Side-chain swaps in a minibinder designed against nuclear export factor GLE1

The starting design is a 65-residue minibinder whose opening loop and two helices lie against a protein from Pseudomonadota annotated as nuclear export factor GLE1, possibly a single domain of it. All structures and outcomes described here are computed predictions, and none has been measured.

Target sequence: MKLRHIPFCAAMAFASAGALAHVTLEQPQAAPGARYKAVLKVTHGCSGSPTVVVDVTLPPGVRGARPMPKPGWKLEVLREPLAQPYQSHGRTVTEDATRIRWTARTPDDALASAHYDEFVVVASMPDQAGTLYWPVTQLCERGRLDWTEVPGPGKPFDTLTAPAAVLEVR

Starting binder sequence: MKTREERALSFSEIYKEFKEEQKKKGLSLDPDDPEFLDRWLKYYRKRLKEIEKEEEEEEKKKKKK

Predicted starting complex, target first:
Amino acid sequence: MKLRHIPFCAAMAFASAGALAHVTLEQPQAAPGARYKAVLKVTHGCSGSPTVVVDVTLPPGVRGARPMPKPGWKLEVLREPLAQPYQSHGRTVTEDATRIRWTARTPDDALASAHYDEFVVVASMPDQAGTLYWPVTQLCERGRLDWTEVPGPGKPFDTLTAPAAVLEVR
Amino acid sequence: MKTREERALSFSEIYKEFKEEQKKKGLSLDPDDPEFLDRWLKYYRKRLKEIEKEEEEEEKKKKKK
């Protein structure tokens, strides 16, 4: 049995550089109605500039979002009234989080471009299967990257240069 | 000639502006003070909006060419 040049390890090492550049979700799938841990991966800054803001818009139908605080960063949550309130743990929920922002408190707290970090939200997924898009605005010490493009008619996902993070609910 | 990103003040440059203003007012410069953090983030967001407005005006000038 020859163990030299195991393709198994080489296949794992050749992840596309373009895929590593985008802000994406660590787990790309969730079951309908599940409590899902959304882990937004930040693998670099903006042309070498450190990250100072991560701002995610939650997809419609995501409920009860609870973001993870990050030491050295200010956490802000925008809550909006729901068009259709729902029941949760014996309560009527009439408003819910729609947008979450982490901002470095000072320049010393910025996420260096050479470092990896995660920005985490736990939330309940919709009961309907489908594709959810999570737009992320990344502001840096200098510059910004808007991971906000969504596919549409005549604009397939693989043609997007700065796509929103993708979650398959299925 | 600077690019749009190079013309804009960086996060660190805006933070330095802010600290100088706080010092002139005799306000705390302690980054662990919640009031300092609130004043800083409001200042930063205001400066970002100003920079974005300047960029939008530059874009309109290029389109009128």

The binder's opening loop and first helix meet two target loops. Ala8, Ser10, Phe11, Ser12 and Glu13 engage the target's Glu141 and Arg142, while Phe11 and Tyr15 cover its Thr106 and Pro107. The second helix crosses the target's strands, with Leu37 and Leu41 against target Lys74, and Arg45 and Glu52 forming salt bridges with target Glu76 and Arg144, respectively. Each step makes one swap in the working design, the best binder so far, and is judged against it.

Step 1 swaps tryptophan 40 to phenylalanine in the second helix, where Trp40 hydrogen-bonds to the backbone of target Arg105. The modelled interaction gets much weaker, and the swap is dropped. The variant has no reliable placement on the target. Phenylalanine lacks the indole NH, so the lost bond may matter in this version of the binder.

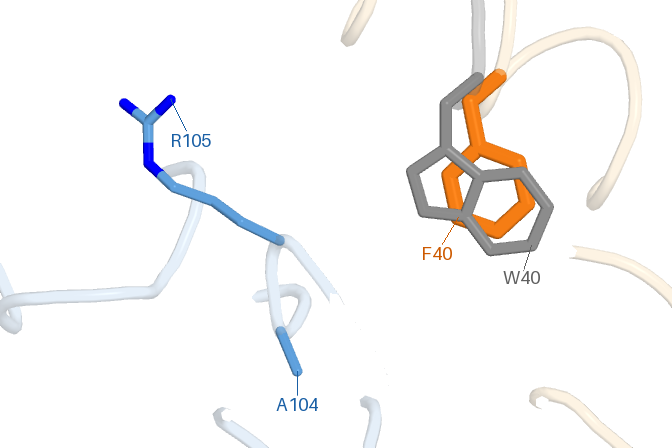
Tryptophan 40 to phenylalanine near target Ala104 and Arg105, with the old side chain in gray, the new one in orange and target residues in blue. In every panel, a dashed line is a polar contact in that particular model; a bond that most other predictions lack is treated as absent in the text.

Step 2 changes lysine 61 to arginine, late in the second helix, where Lys61 has no lasting contact with the target. Predicted binding is essentially unchanged, and lysine stays. Arg61 keeps the positive charge and likewise stays clear of the target. Elsewhere, Phe11 picks up target Ala104 and Tyr44 picks up target Thr103, without evident benefit.

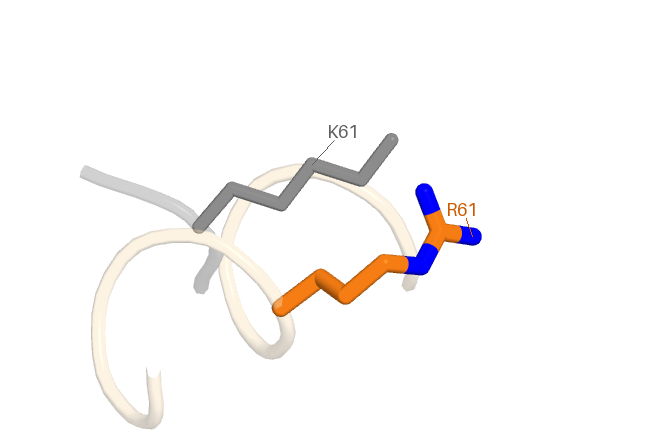
Lysine 61 to arginine, with no target residue near enough to draw.

Step 3 takes leucine 41 to glutamine. Leu41, in the second helix, rests on the target's Lys74 and Thr103. This is predicted to impair binding and is not kept. Gln41 still meets Lys74 and gains a hydrogen bond to the backbone of target Ala104, but it leaves Thr103. The new bond apparently does not repay the loss of a well-fitted nonpolar side chain.

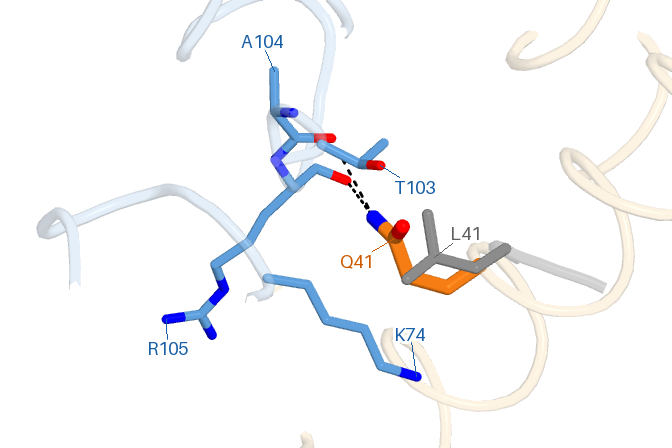
Leucine 41 to glutamine beside target Lys74, Thr103, Ala104 and Arg105.

In step 4, glutamate 6 to isoleucine alters an opening-loop residue that does not steadily touch the target. The modelled interaction holds level, so Glu6 remains. Ile6 finds no partner either, which suggests that charge and greasiness matter little here.

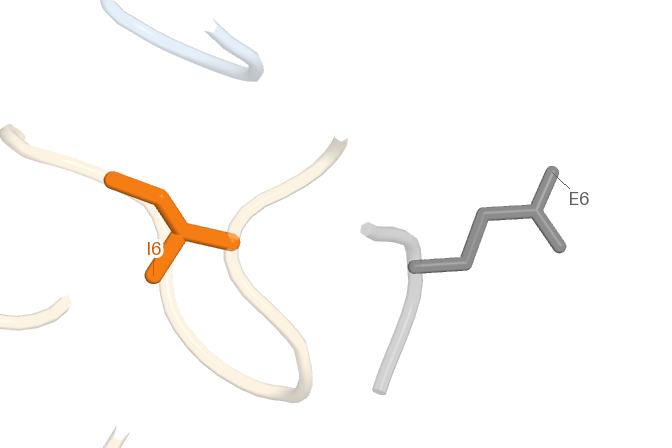
Glutamate 6 to isoleucine, with the old binder laid onto the new pose and no target residue within drawing range.

Step 5 swaps glutamate 55 to leucine in the second helix, at another position without a stable target contact. The modelled interaction gets stronger, and Leu55 enters the working design. It does not engage the target either, so contacts do not explain the gain. Leucine favors helices, and removing a charge from this glutamate-rich stretch might steady the binder.

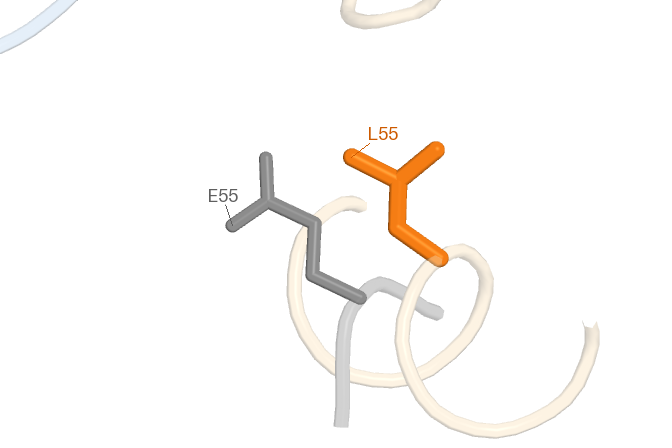
Glutamate 55 to leucine, with no target residue close enough to show.

Step 6 is tyrosine 44 to methionine. From the second helix, Tyr44 only grazes the target's Val52, Val53 and Leu139. The swap is predicted to impair binding severely and is discarded. No dependable pose emerges for the variant. Light contacts can understate a residue's role: the rigid ring may shield this nonpolar patch or brace the binder's helices in a way that flexible methionine cannot.

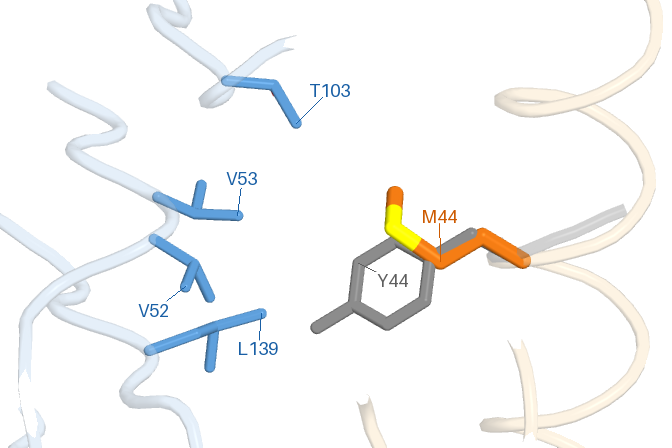
Tyrosine 44 to methionine, with the variant laid onto the earlier design's pose near target Val52, Val53, Thr103 and Leu139.

Step 7 changes leucine 37 to glutamine, where Leu37 lies against the target's Lys74 and Arg105. Binding is predicted to improve, and the swap is carried forward. Gln37 keeps only the Arg105 contact in this model. Elsewhere, Phe11 reaches target Ala104, and Glu5 settles on target Arg142 and hydrogen-bonds to the backbone of Gly143. A slim polar side chain may suit these charged neighbors better than leucine, though the gain could also come from the seating of the opening loop.

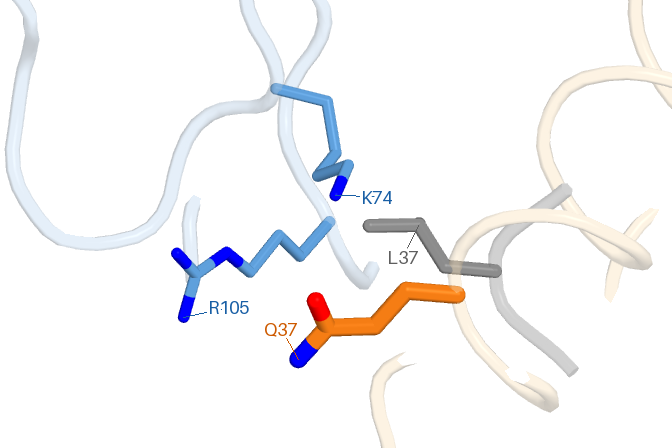
Leucine 37 to glutamine next to target Lys74 and Arg105.

Step 8 tests glutamate 5 to glutamine. Glu5 now touches the target's Arg142 and Gly143 and bonds to the Gly143 backbone. The predicted interaction is about the same, and glutamate is retained. Gln5 touches the same residues but bonds to the backbone of Arg142 instead. The negative charge therefore seems dispensable, even beside an arginine.

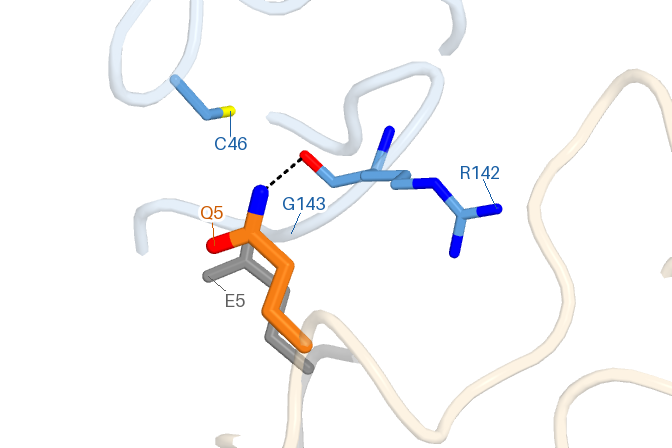
Glutamate 5 to glutamine near target Cys46, Arg142 and Gly143.

Step 9 swaps glutamate 52 to tryptophan, at the second-helix position that forms a salt bridge with target Arg144. The modelled interaction weakens sharply, so Glu52 stays. The variant's position on the target is uncertain. The swap both removes a complementary charge and adds a bulky ring, and either could be responsible.

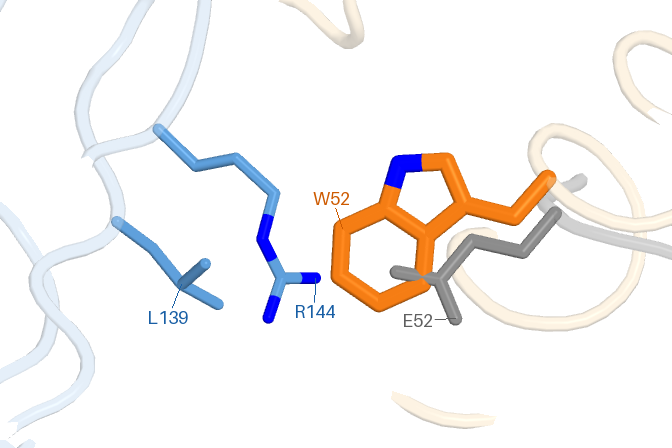
Glutamate 52 to tryptophan beside target Leu139 and Arg144.

In step 10 the swap is serine 12 to histidine, early in the first helix. Ser12 touches target Pro107 and hydrogen-bonds to target Glu141 through both backbone and side chain. Predicted binding falls steeply, and the swap is rejected. No trustworthy complex is obtained. Histidine is probably too large for a spot where a small hydroxyl lets the backbone approach Glu141.

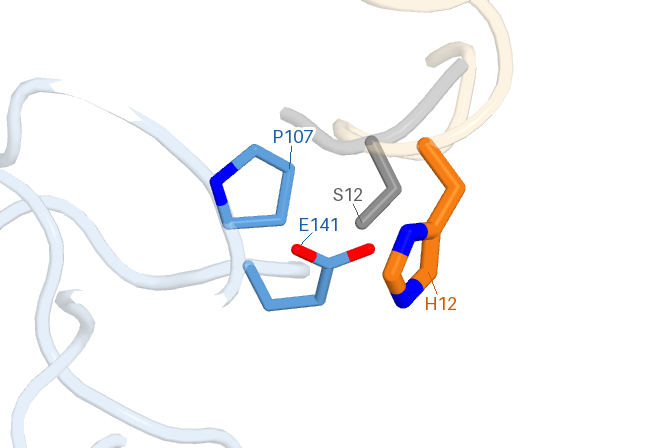
Serine 12 to histidine, with the variant laid onto the earlier design's pose at target Pro107 and Glu141.

Step 11 repeats tryptophan 40 to phenylalanine, now in a binder carrying Gln37 and Leu55. Trp40 still bonds to the backbone of target Arg105. This time the modelled interaction gets stronger, and Phe40 joins the working design. The smaller ring leans on Arg105 without a hydrogen bond, so that bond is not a general requirement. Gln37, a helical turn away, might change how the ring fits, but its influence is not separated from that of Leu55. A swap's predicted effect can reverse with the surrounding sequence.

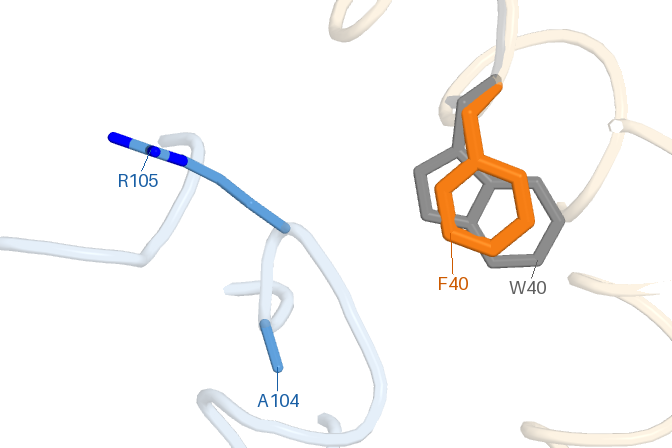
Tryptophan 40 to phenylalanine near target Ala104 and Arg105.

Step 12 takes phenylalanine 11 to tryptophan. Phe11, in the first helix, nestles among the target's Val52, Ala104, Thr106, Pro107 and Glu141, and its backbone bonds to that of Glu141. The swap is predicted to impair binding greatly and is set aside. The variant does not settle into a credible pose, probably because the fused rings are too wide for this pocket.

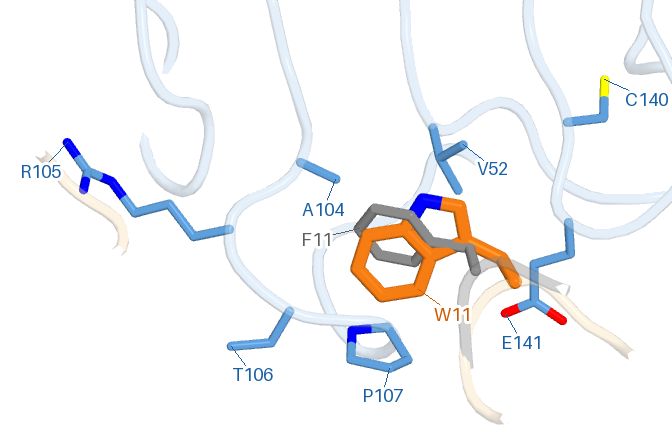
Phenylalanine 11 to tryptophan amid target Val52, Ala104, Arg105, Thr106, Pro107, Cys140 and Glu141.

Step 13 changes tyrosine 15 to lysine, one turn along the first helix, where Tyr15 covers the target's Thr106 and Pro107. The modelled interaction becomes far weaker, and tyrosine stays. The variant cannot be placed with assurance. Aromatic rings stack well on proline, and a flexible, charged chain is likely a poor substitute for that flat face.

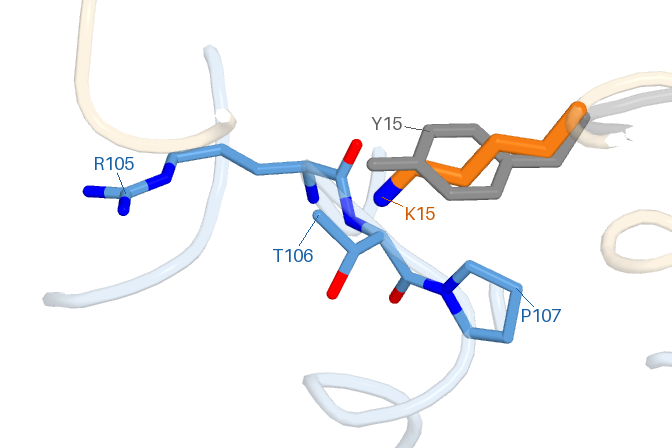
Tyrosine 15 to lysine, with the variant laid onto the earlier design's pose by target Arg105, Thr106 and Pro107.

Step 14 tries tyrosine 15 to tryptophan, at the same contact with target Thr106 and Pro107. Predicted binding again suffers heavily, and the working design is unchanged. Trp15 still touches both residues, so the contacts do not account for the loss. Aromatic character alone seems insufficient, and tyrosine's particular size or its hydroxyl may matter.

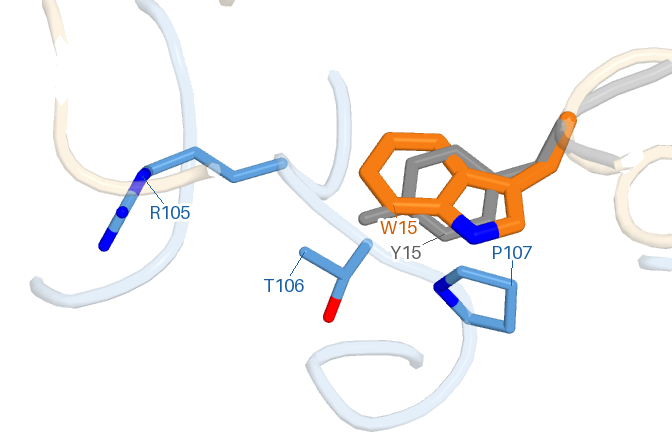
Tyrosine 15 to tryptophan beside target Arg105, Thr106 and Pro107.

Step 15 swaps leucine 41 to phenylalanine. In the working design, Leu41 lies on the target's Glu76 and Thr103. The modelled interaction gets weaker, so leucine remains. Phe41 keeps Thr103 but trades Glu76 for Lys74 and Arg105. Together with the glutamine result, this suggests that the site favors leucine's compact, branched shape as well as its nonpolar surface.

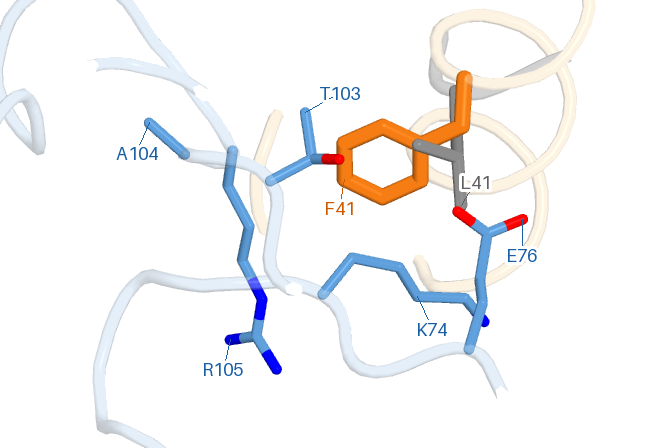
Leucine 41 to phenylalanine near target Lys74, Glu76, Thr103, Ala104 and Arg105.

Step 16 is phenylalanine 11 to tyrosine, in the pocket lined by target Val52, Ala104, Thr106, Pro107 and Glu141. Predicted binding hardly moves, and Phe11 is kept. Tyr11 preserves the pocket contacts and adds hydrogen bonds to the backbone of Ala104 and Thr106, while binder Ser12 loses touch with Pro107. The new bonds may only offset the cost of burying a hydroxyl. The pocket appears to accept either single ring.

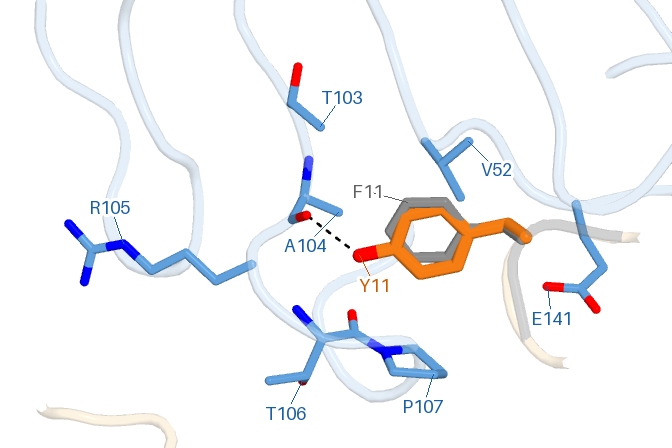
Phenylalanine 11 to tyrosine amid target Val52, Thr103, Ala104, Arg105, Thr106, Pro107 and Glu141.

Step 17 changes glutamine 37 to tyrosine. By this point Gln37 touches both Lys74 and Arg105 of the target. The swap is predicted to impair binding markedly and is not adopted. Tyr37 meets only Arg105, and binder Tyr44 comes away from target Thr103. Since glutamine also outdoes leucine here, the site may prefer a narrow, flexible polar chain to a bulky one.

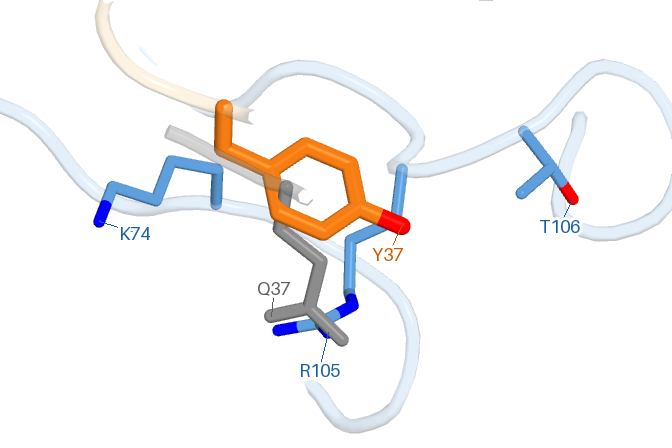
Glutamine 37 to tyrosine beside target Lys74, Arg105 and Thr106.

Step 18 swaps arginine 45 to phenylalanine in the second helix. Arg45 forms a salt bridge with target Glu76 but also sits close to the like charge of target Arg101. The modelled interaction gets stronger, and the swap is kept. Phe45 spreads over the target's Val53, Arg101 and Thr103, while binder Tyr44 leaves Thr103. Relieving the repulsion and covering the strand surface with a ring probably outweigh the lost salt bridge.

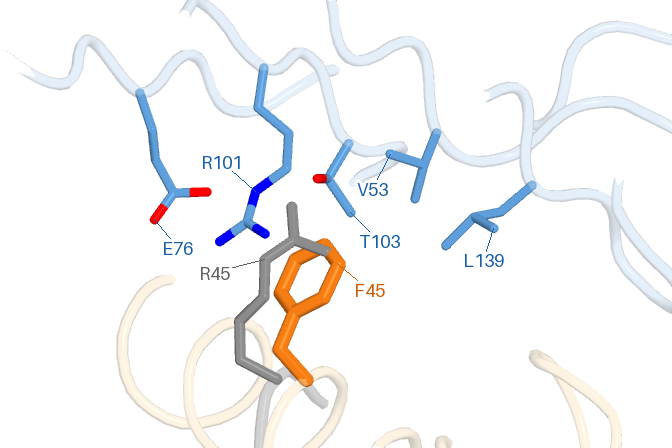
Arginine 45 to phenylalanine near target Val53, Glu76, Arg101, Thr103 and Leu139.

The best design overall combines leucine 37 to glutamine, tryptophan 40 to phenylalanine, arginine 45 to phenylalanine and glutamate 55 to leucine. Its modelled interaction is far stronger than that of the starting design, and its interface is predicted with confidence. In this model binder Asp38 forms a salt bridge with target Lys74, while Phe40 and Glu52 no longer show steady target contacts.

Final binder sequence: MKTREERALSFSEIYKEFKEEQKKKGLSLDPDDPEFQDRFLKYYFKRLKEIEKELEEEEKKKKKK

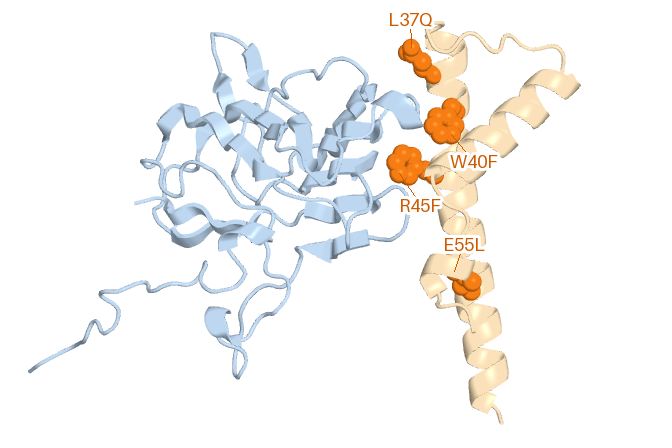
The whole final complex, with the target in pale blue, the binder in pale orange and side chains that differ from the start as orange spheres.

Against this target, the predictions favor a closely fitted start to the binder's first helix: phenylalanine or tyrosine at position 11, a small serine at 12 bonding to target Glu141, and tyrosine at 15 over target Pro107. Binder Ala8, Ser10 and Glu13 complete the hold on target Glu141 and Arg142, although they are not varied here. Along the second helix, the predictions favor polar glutamine at 37 beside target Lys74 and Arg105, leucine at 41 on target Thr103, and phenylalanine in place of a positive charge at 45, near target Arg101. Tyr44 and Glu52 are worth retaining despite their sparse contacts. Leu55 is favored for reasons the contacts leave open, and Phe40 only in the binder already carrying Gln37 and Leu55. The predictions disfavor tryptophan at 11, 15 or 52, histidine at 12, lysine at 15, tyrosine at 37, glutamine or phenylalanine at 41, and methionine at 44. Throughout, a side chain's fit appears to count for more than added bulk or an extra hydrogen bond.